Student: The target is a nuclear transport factor 2 family protein from Bacteroidota.

Target sequence: MRQVAFFLVAAACASCVNTAGSSSSGNAVRVDSLTSVFVSGWNNKDSAAIMNTIAGNAIVMNDSIIYSGHSAIAANWVSSGVRVLSNIKTTSLIKDSDNKIAYDGGTYTLDLAPPGGPLLKEKGNYNLVWTKQADGSWKLTLIHIEDVTRMPDVP

Starting minibinder: SEEERIERRARRIARERLLEYLRWLARFDGLDPDSPEVAELAGSGDEQVEMYFQWFVVLAREEIERELA

Predicted complex (target, then binder):
Amino acid sequence: MRQVAFFLVAAACASCVNTAGSSSSGNAVRVDSLTSVFVSGWNNKDSAAIMNTIAGNAIVMNDSIIYSGHSAIAANWVSSGVRVLSNIKTTSLIKDSDNKIAYDGGTYTLDLAPPGGPLLKEKGNYNLVWTKQADGSWKLTLIHIEDVTRMPDVP
Amino acid sequence: SEEERIERRARRIARERLLEYLRWLARFDGLDPDSPEVAELAGSGDEQVEMYFQWFVVLAREEIERELA
């Protein structure tokens, strides 16, 4: 079932939601900025920039696969992804922060270019959690991607 | 016929390329690329897999025809 499911075409496509949501001002971290830096690292294929957003003890949960810690994430998740992923776009459905934790949950789309074959359009759900570090910086501690579906890019 | 020979050759090439593609995707998704399930999927008749196969057939035919030109 899982093997067939990662090739199945998802039917539903929800349109944008008009939200007048605002984050708090002042000392609060801007979650949109945190997400943008992370996504831009991927879209620029900049492994160093991506890894700079990630805490040393972070966990990536990509469907059933778990990558734990900076070395595994760099070698086994970021390195492979930057070569083949592009045009990553996110739609935030929920986000908030306080002085210790920030999160952004939503949906994404991207292009996946496996070598030797057709380009695939991918979509899925994401959940990103940042934790304020001892030095005051914000780093990703949880990256969760799930419900991944792919379809061929129709010319 | 020559057309039948071209089609058989293209399908053979496409099967190999499809399997390599599915193995790559399995590895990329953290699954075992050498598992029997990947090979079974390649021959399963699944509609999406069949679309990839036809894509590879078209490309292989173009390469063969260019080679013969």

Tutor: All structures and binding outcomes here are computational predictions, and none has been measured.

Student: True or false: D29E with Q48A weakens the binder.

Tutor: True, predicted binding is far weaker. Binder D29 originally forms a salt bridge with target R150, whose backbone hydrogen-bonds to binder Q48. The candidate has no reliable placement. Lengthening the acid while removing the amide may disturb both attachments.

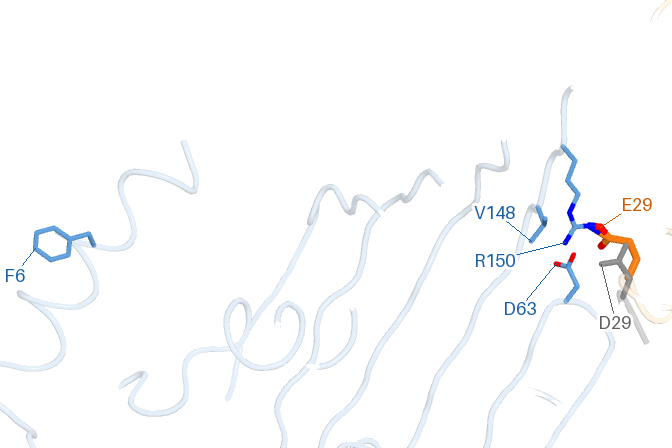
D29E near target V148 and R150, with the old side chain gray, the new orange and target residues blue. Here and below, any dashes link polar atoms that lie close in one sampled model; the discussion ignores those that don't recur across predictions.

Student: Do Y21M and Q48N compromise binding relative to the parent sequence?

Tutor: Yes, modelled binding weakens. Methionine keeps target P114 and P118 but loses G117 and the hydrogen bond to P118's backbone. The shorter asparagine only grazes target R150 and P152, and the binder shifts, perhaps because both hydrogen bonds are gone.

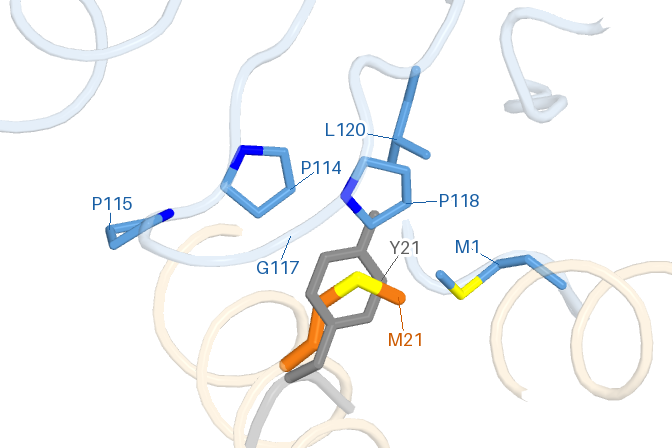
Y21M near target P114, G117 and P118.

Student: Would W24M with D29N likely loosen the binder's hold?

Tutor: Yes, a large loss is predicted. Binder W24, on the first helix, normally covers target V84, L112, P114 and P115. No convincing complex emerges, plausibly because that broad ring disappears along with the charge that pairs with target R150.

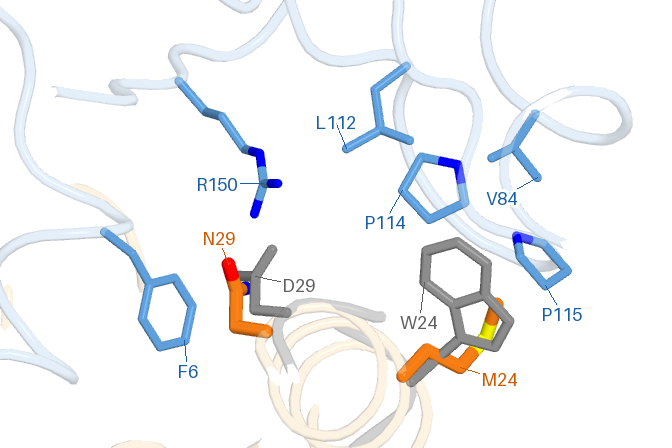
W24M and D29N overlaid on the parent's pose, near target V84, P114 and R150.

Student: True or false: E37R with Y52F weakens binding.

Tutor: False; predicted binding barely shifts, and the parent sequence stays. Binder loop position 37 makes no lasting contact. On the third helix, phenylalanine keeps target L120 and P152 and adds P118, suggesting that the tyrosine hydroxyl is dispensable.

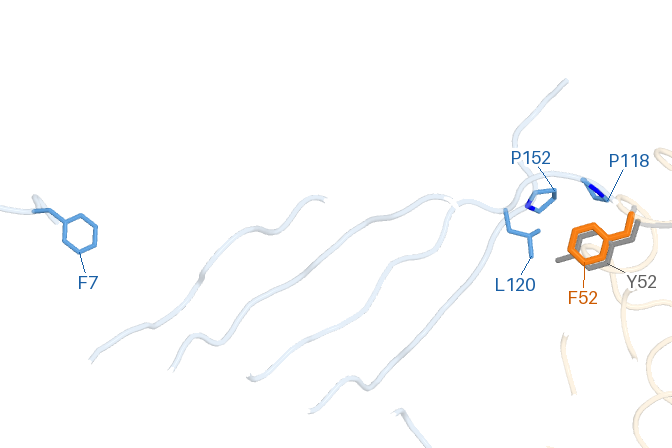
Y52F near target P118, L120 and P152.

Student: Do S35H and Y52K compromise binding?

Tutor: Yes, severely in the prediction, which finds no dependable pose. Binder S35 is a loop residue outside the interface, so the likelier cause is a charged lysine facing nonpolar target L120 and P152.

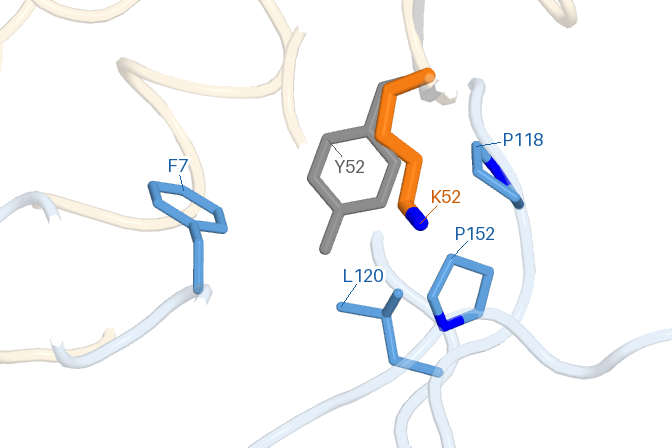
Y52K overlaid on the parent's pose, near target L120 and P152.

Student: Would E37D, V38I, A42L and S44V likely loosen the hold?

Tutor: Unlikely; it is expected to tighten, and this candidate becomes the parent sequence. These positions, in and around the second helix, make no steady contact before or after, so their contacts don't explain the gain. Elsewhere, binder Y21 picks up target L120, and binder Q48 reaches target M151.

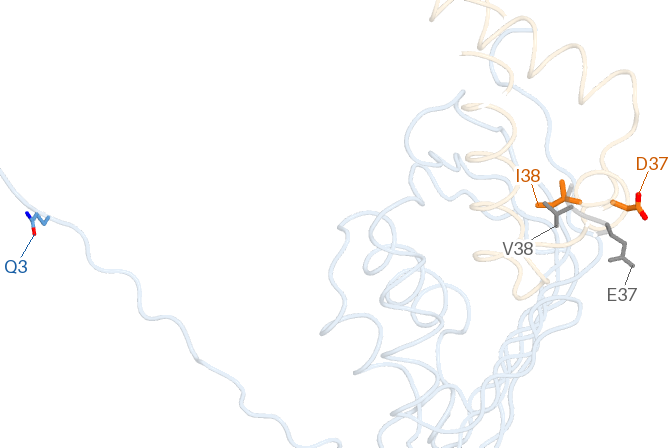
E37D and V38I, with target Q3.

Student: True or false: Q48F with F56V weakens binding.

Tutor: True, computed binding drops. Phenylalanine lies against target L120, R150, M151 and P152 but gives up glutamine's hydrogen bond. Valine keeps only P118 of the target's G116–P118 loop, and binder Y21 moves its hydrogen bond from target P118 to G116. The new packing may not repay a poorer fit on that loop.

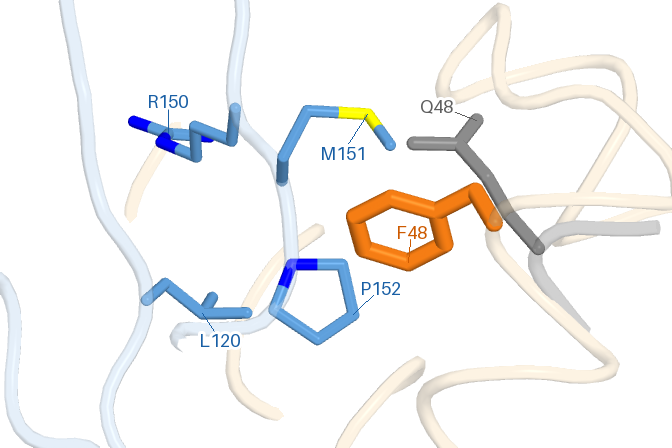
Q48F near target L120, R150, M151 and P152.

Student: Do Y21W, Q48Y, M51Q and F56M compromise binding?

Tutor: Yes, the predicted loss is large. Binder positions 21 and 48 lose their hydrogen bonds to the target backbone, position 51 leaves target P152, and methionine 56 merely brushes the target's G116–P118 loop. No single substitution can take the blame.

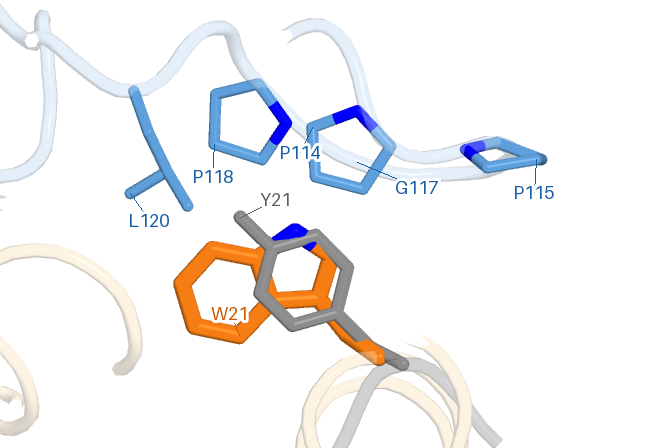
Y21W near target P114, G117, P118 and L120.

Student: Would F28I with W55F likely loosen the hold?

Tutor: Yes, the modelled hold is far weaker, with no trustworthy pose. In the parent sequence, binder F28 rests on target S80, G81, V84 and L112, and binder W55 on target P118. Branched isoleucine may fit poorly over the helical glycine, though the smaller ring at 55 could also matter.

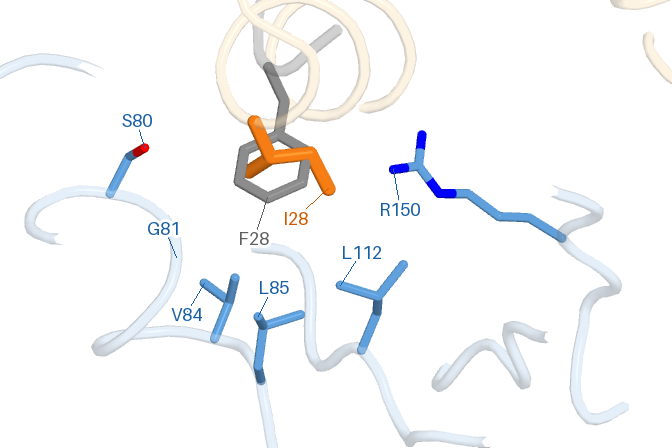
F28I near target S80, G81, V84 and L112.

Student: True or false: W24Y with L31T weakens binding.

Tutor: True, predicted binding falls sharply. Tyrosine retains target P114 and P115 but loses V84 and L112, while binder position 31 has no stable contact either way. Tryptophan's larger ring may be needed to span this patch.

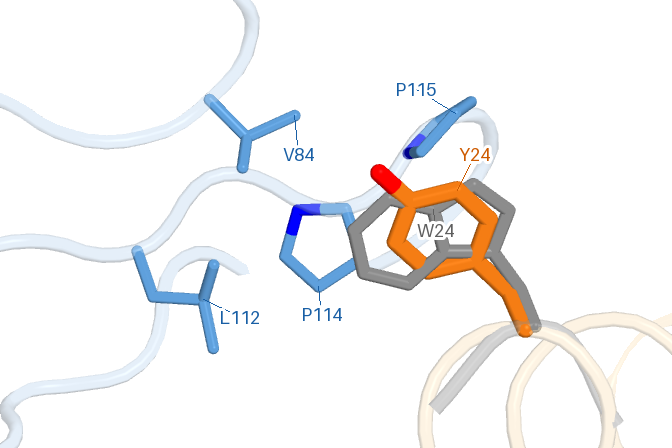
W24Y near target V84, L112, P114 and P115.

Student: Do L25I and Y52Q compromise binding?

Tutor: Yes, computed binding is much weaker. Both positions lose target L120, with isoleucine moving to target P114 and glutamine keeping only P152. Binder Q48 also releases target R150 and M151. Reduced hydrophobic cover over the target's L120 is a plausible contributor.

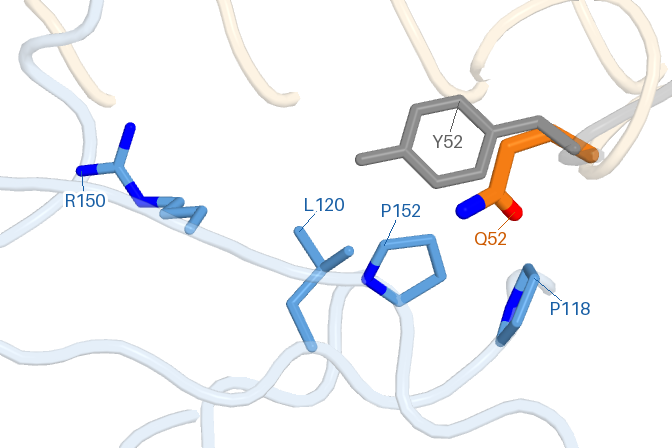
Y52Q near target L120 and P152.

Student: Would F28L with L31D likely loosen the hold?

Tutor: Yes, a steep loss is expected, and no clear binding arrangement emerges. Binder F28's ring is again removed from the target helix around G81, suggesting that an aliphatic side chain is insufficient. The new charge at binder loop position 31, previously without steady contact, could contribute too.

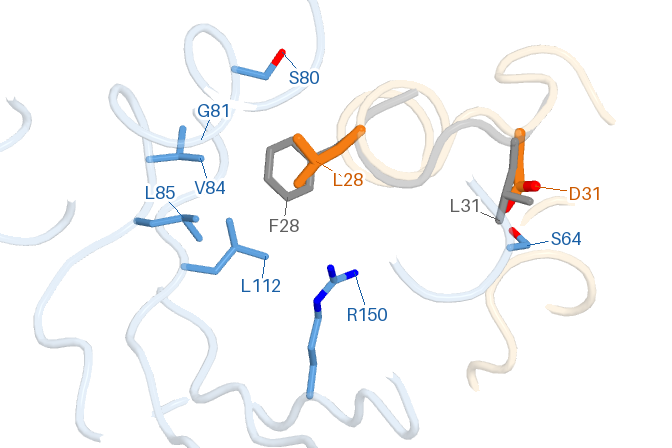
F28L and L31D overlaid on the parent's pose, near target S64, G81 and V84.

Student: True or false: A10V with Y52M weakens binding.

Tutor: False, predicted binding strengthens, and both substitutions join the parent sequence. Binder position 10 stays out of contact, while methionine keeps target P152 but loses L120. Binder L25, Q48 and M51 gain target P114, P152 and M151, respectively, although Q48 loses its hydrogen bond and binder W24 leaves target L112. Flexible methionine may let its neighbours settle, but its effect isn't isolated.

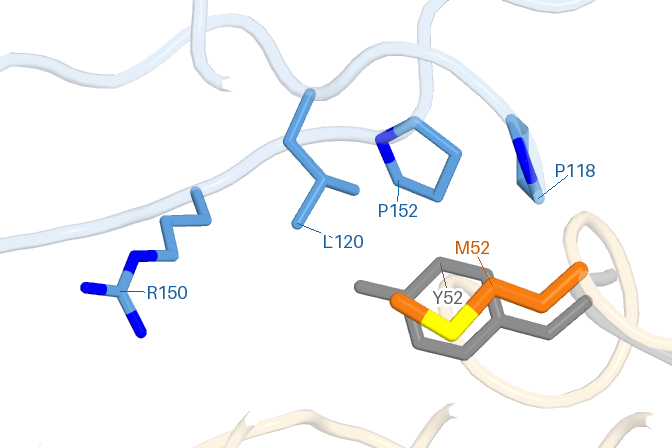
Y52M near target L120 and P152.

Student: Do Y21L and F56L compromise binding?

Tutor: Yes, modelled binding declines. Leucine 21 loses target G117, L120 and the hydrogen bond to P118, while leucine 56 touches only target P118. Flat rings probably cover this glycine- and proline-rich loop better than leucines do.

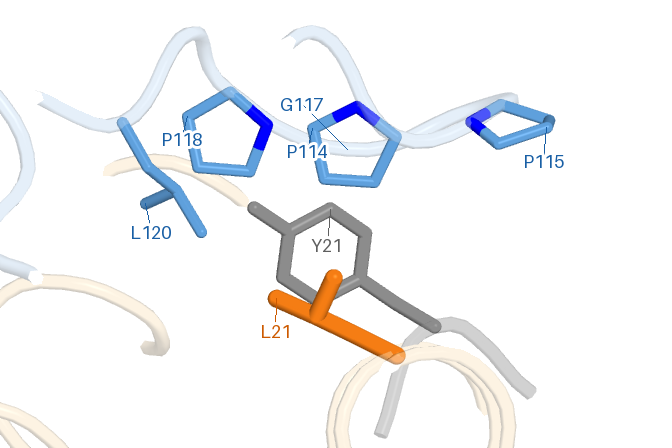
Y21L near target P114, G117, P118 and L120.

Student: Would Q48A with L59E likely loosen the hold?

Tutor: Unlikely; the predicted hold tightens, making this candidate the parent sequence. Alanine keeps target M151 and drops P152, while binder position 59 stays off the interface. Binder L42's backbone now hydrogen-bonds to target R150, and binder F28 and L31 gain target L85 and I65. A small residue may permit closer seating. Q48A fares badly alongside D29E, which casts suspicion on D29E, although the parent sequences differ.

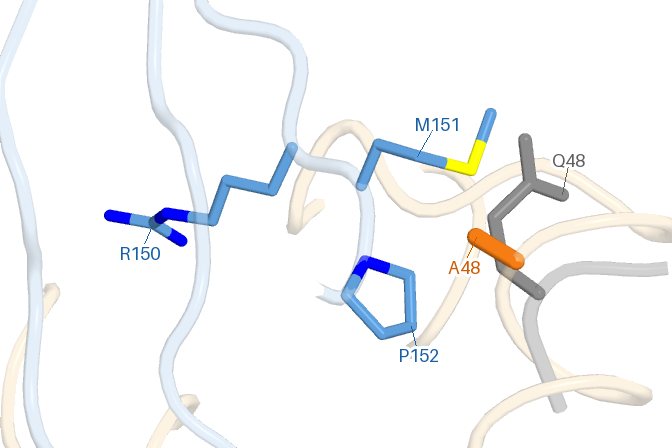
Q48A near target R150, M151 and P152.

Student: True or false: Y21N with L42V weakens binding.

Tutor: False; computed binding is about level, so the parent sequence stays. Asparagine gives up tyrosine's contacts but hydrogen-bonds to target P115's backbone, which may compensate. Valine preserves the bond to target R150, which uses the binder's backbone.

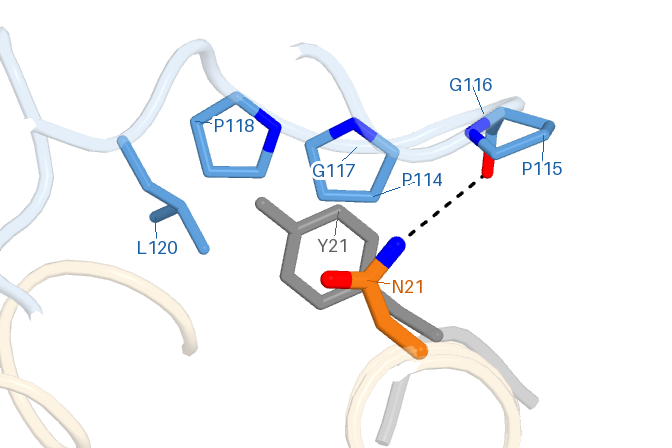
Y21N near target P114, P115 and P118.

Student: Do A48F and W55Y compromise binding?

Tutor: Yes, predicted binding weakens. Tyrosine keeps target G117 and P118, and phenylalanine adds target L120 and P152. However, the recently gained contacts with target L85 and I65 vanish, as does binder L42's hydrogen bond. Bulk at 48 may obstruct the closer seating.

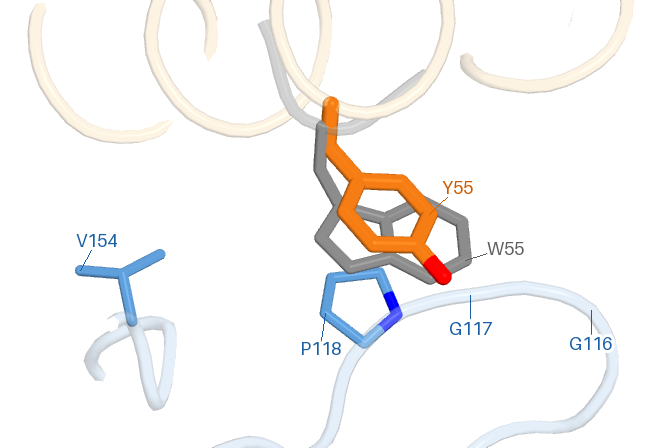
W55Y near target G117 and P118.

Student: Which candidate is best overall?

Tutor: The one carrying A10V, E37D, V38I, A42L, S44V, Q48A, Y52M and L59E. Its complex is confidently modelled, and it is predicted to bind far better than the start.

Final sequence: SEEERIERRVRRIARERLLEYLRWLARFDGLDPDSPDIAELLGVGDEAVEMMFQWFVVEAREEIERELA

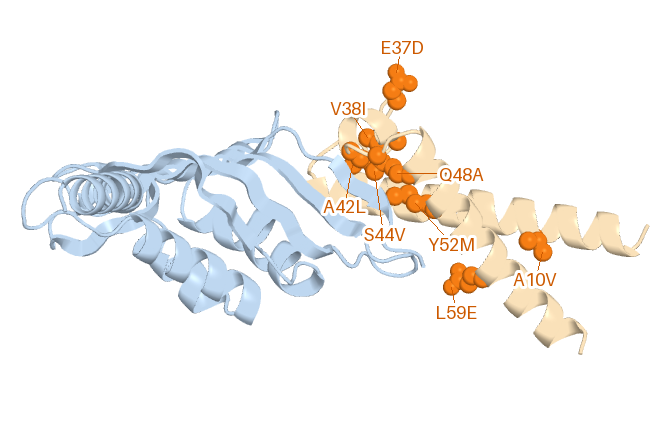
The final complex, with the target pale blue, the binder pale orange and substituted side chains as orange spheres.

Student: What does this target want from a binder?

Tutor: The predictions favor aromatic cover: binder W24 and F28 over the patch around target V84, and binder W55 and F56 against the target's G116–P118 loop. Binder position 21 seems to need a hydrogen bond to the target backbone nearby, from tyrosine or asparagine.

They also favor holding target R150 through binder D29 and the backbone at 42 and 43, with small alanine at 48 and nonpolar L25, M51 and M52 around target L120, M151 and P152. They discourage smaller side chains at binder positions 24, 28 and 56, replacing D29, aromatic bulk at 48, and lysine or glutamine at 52. Because every candidate combines substitutions, each preference remains an inference.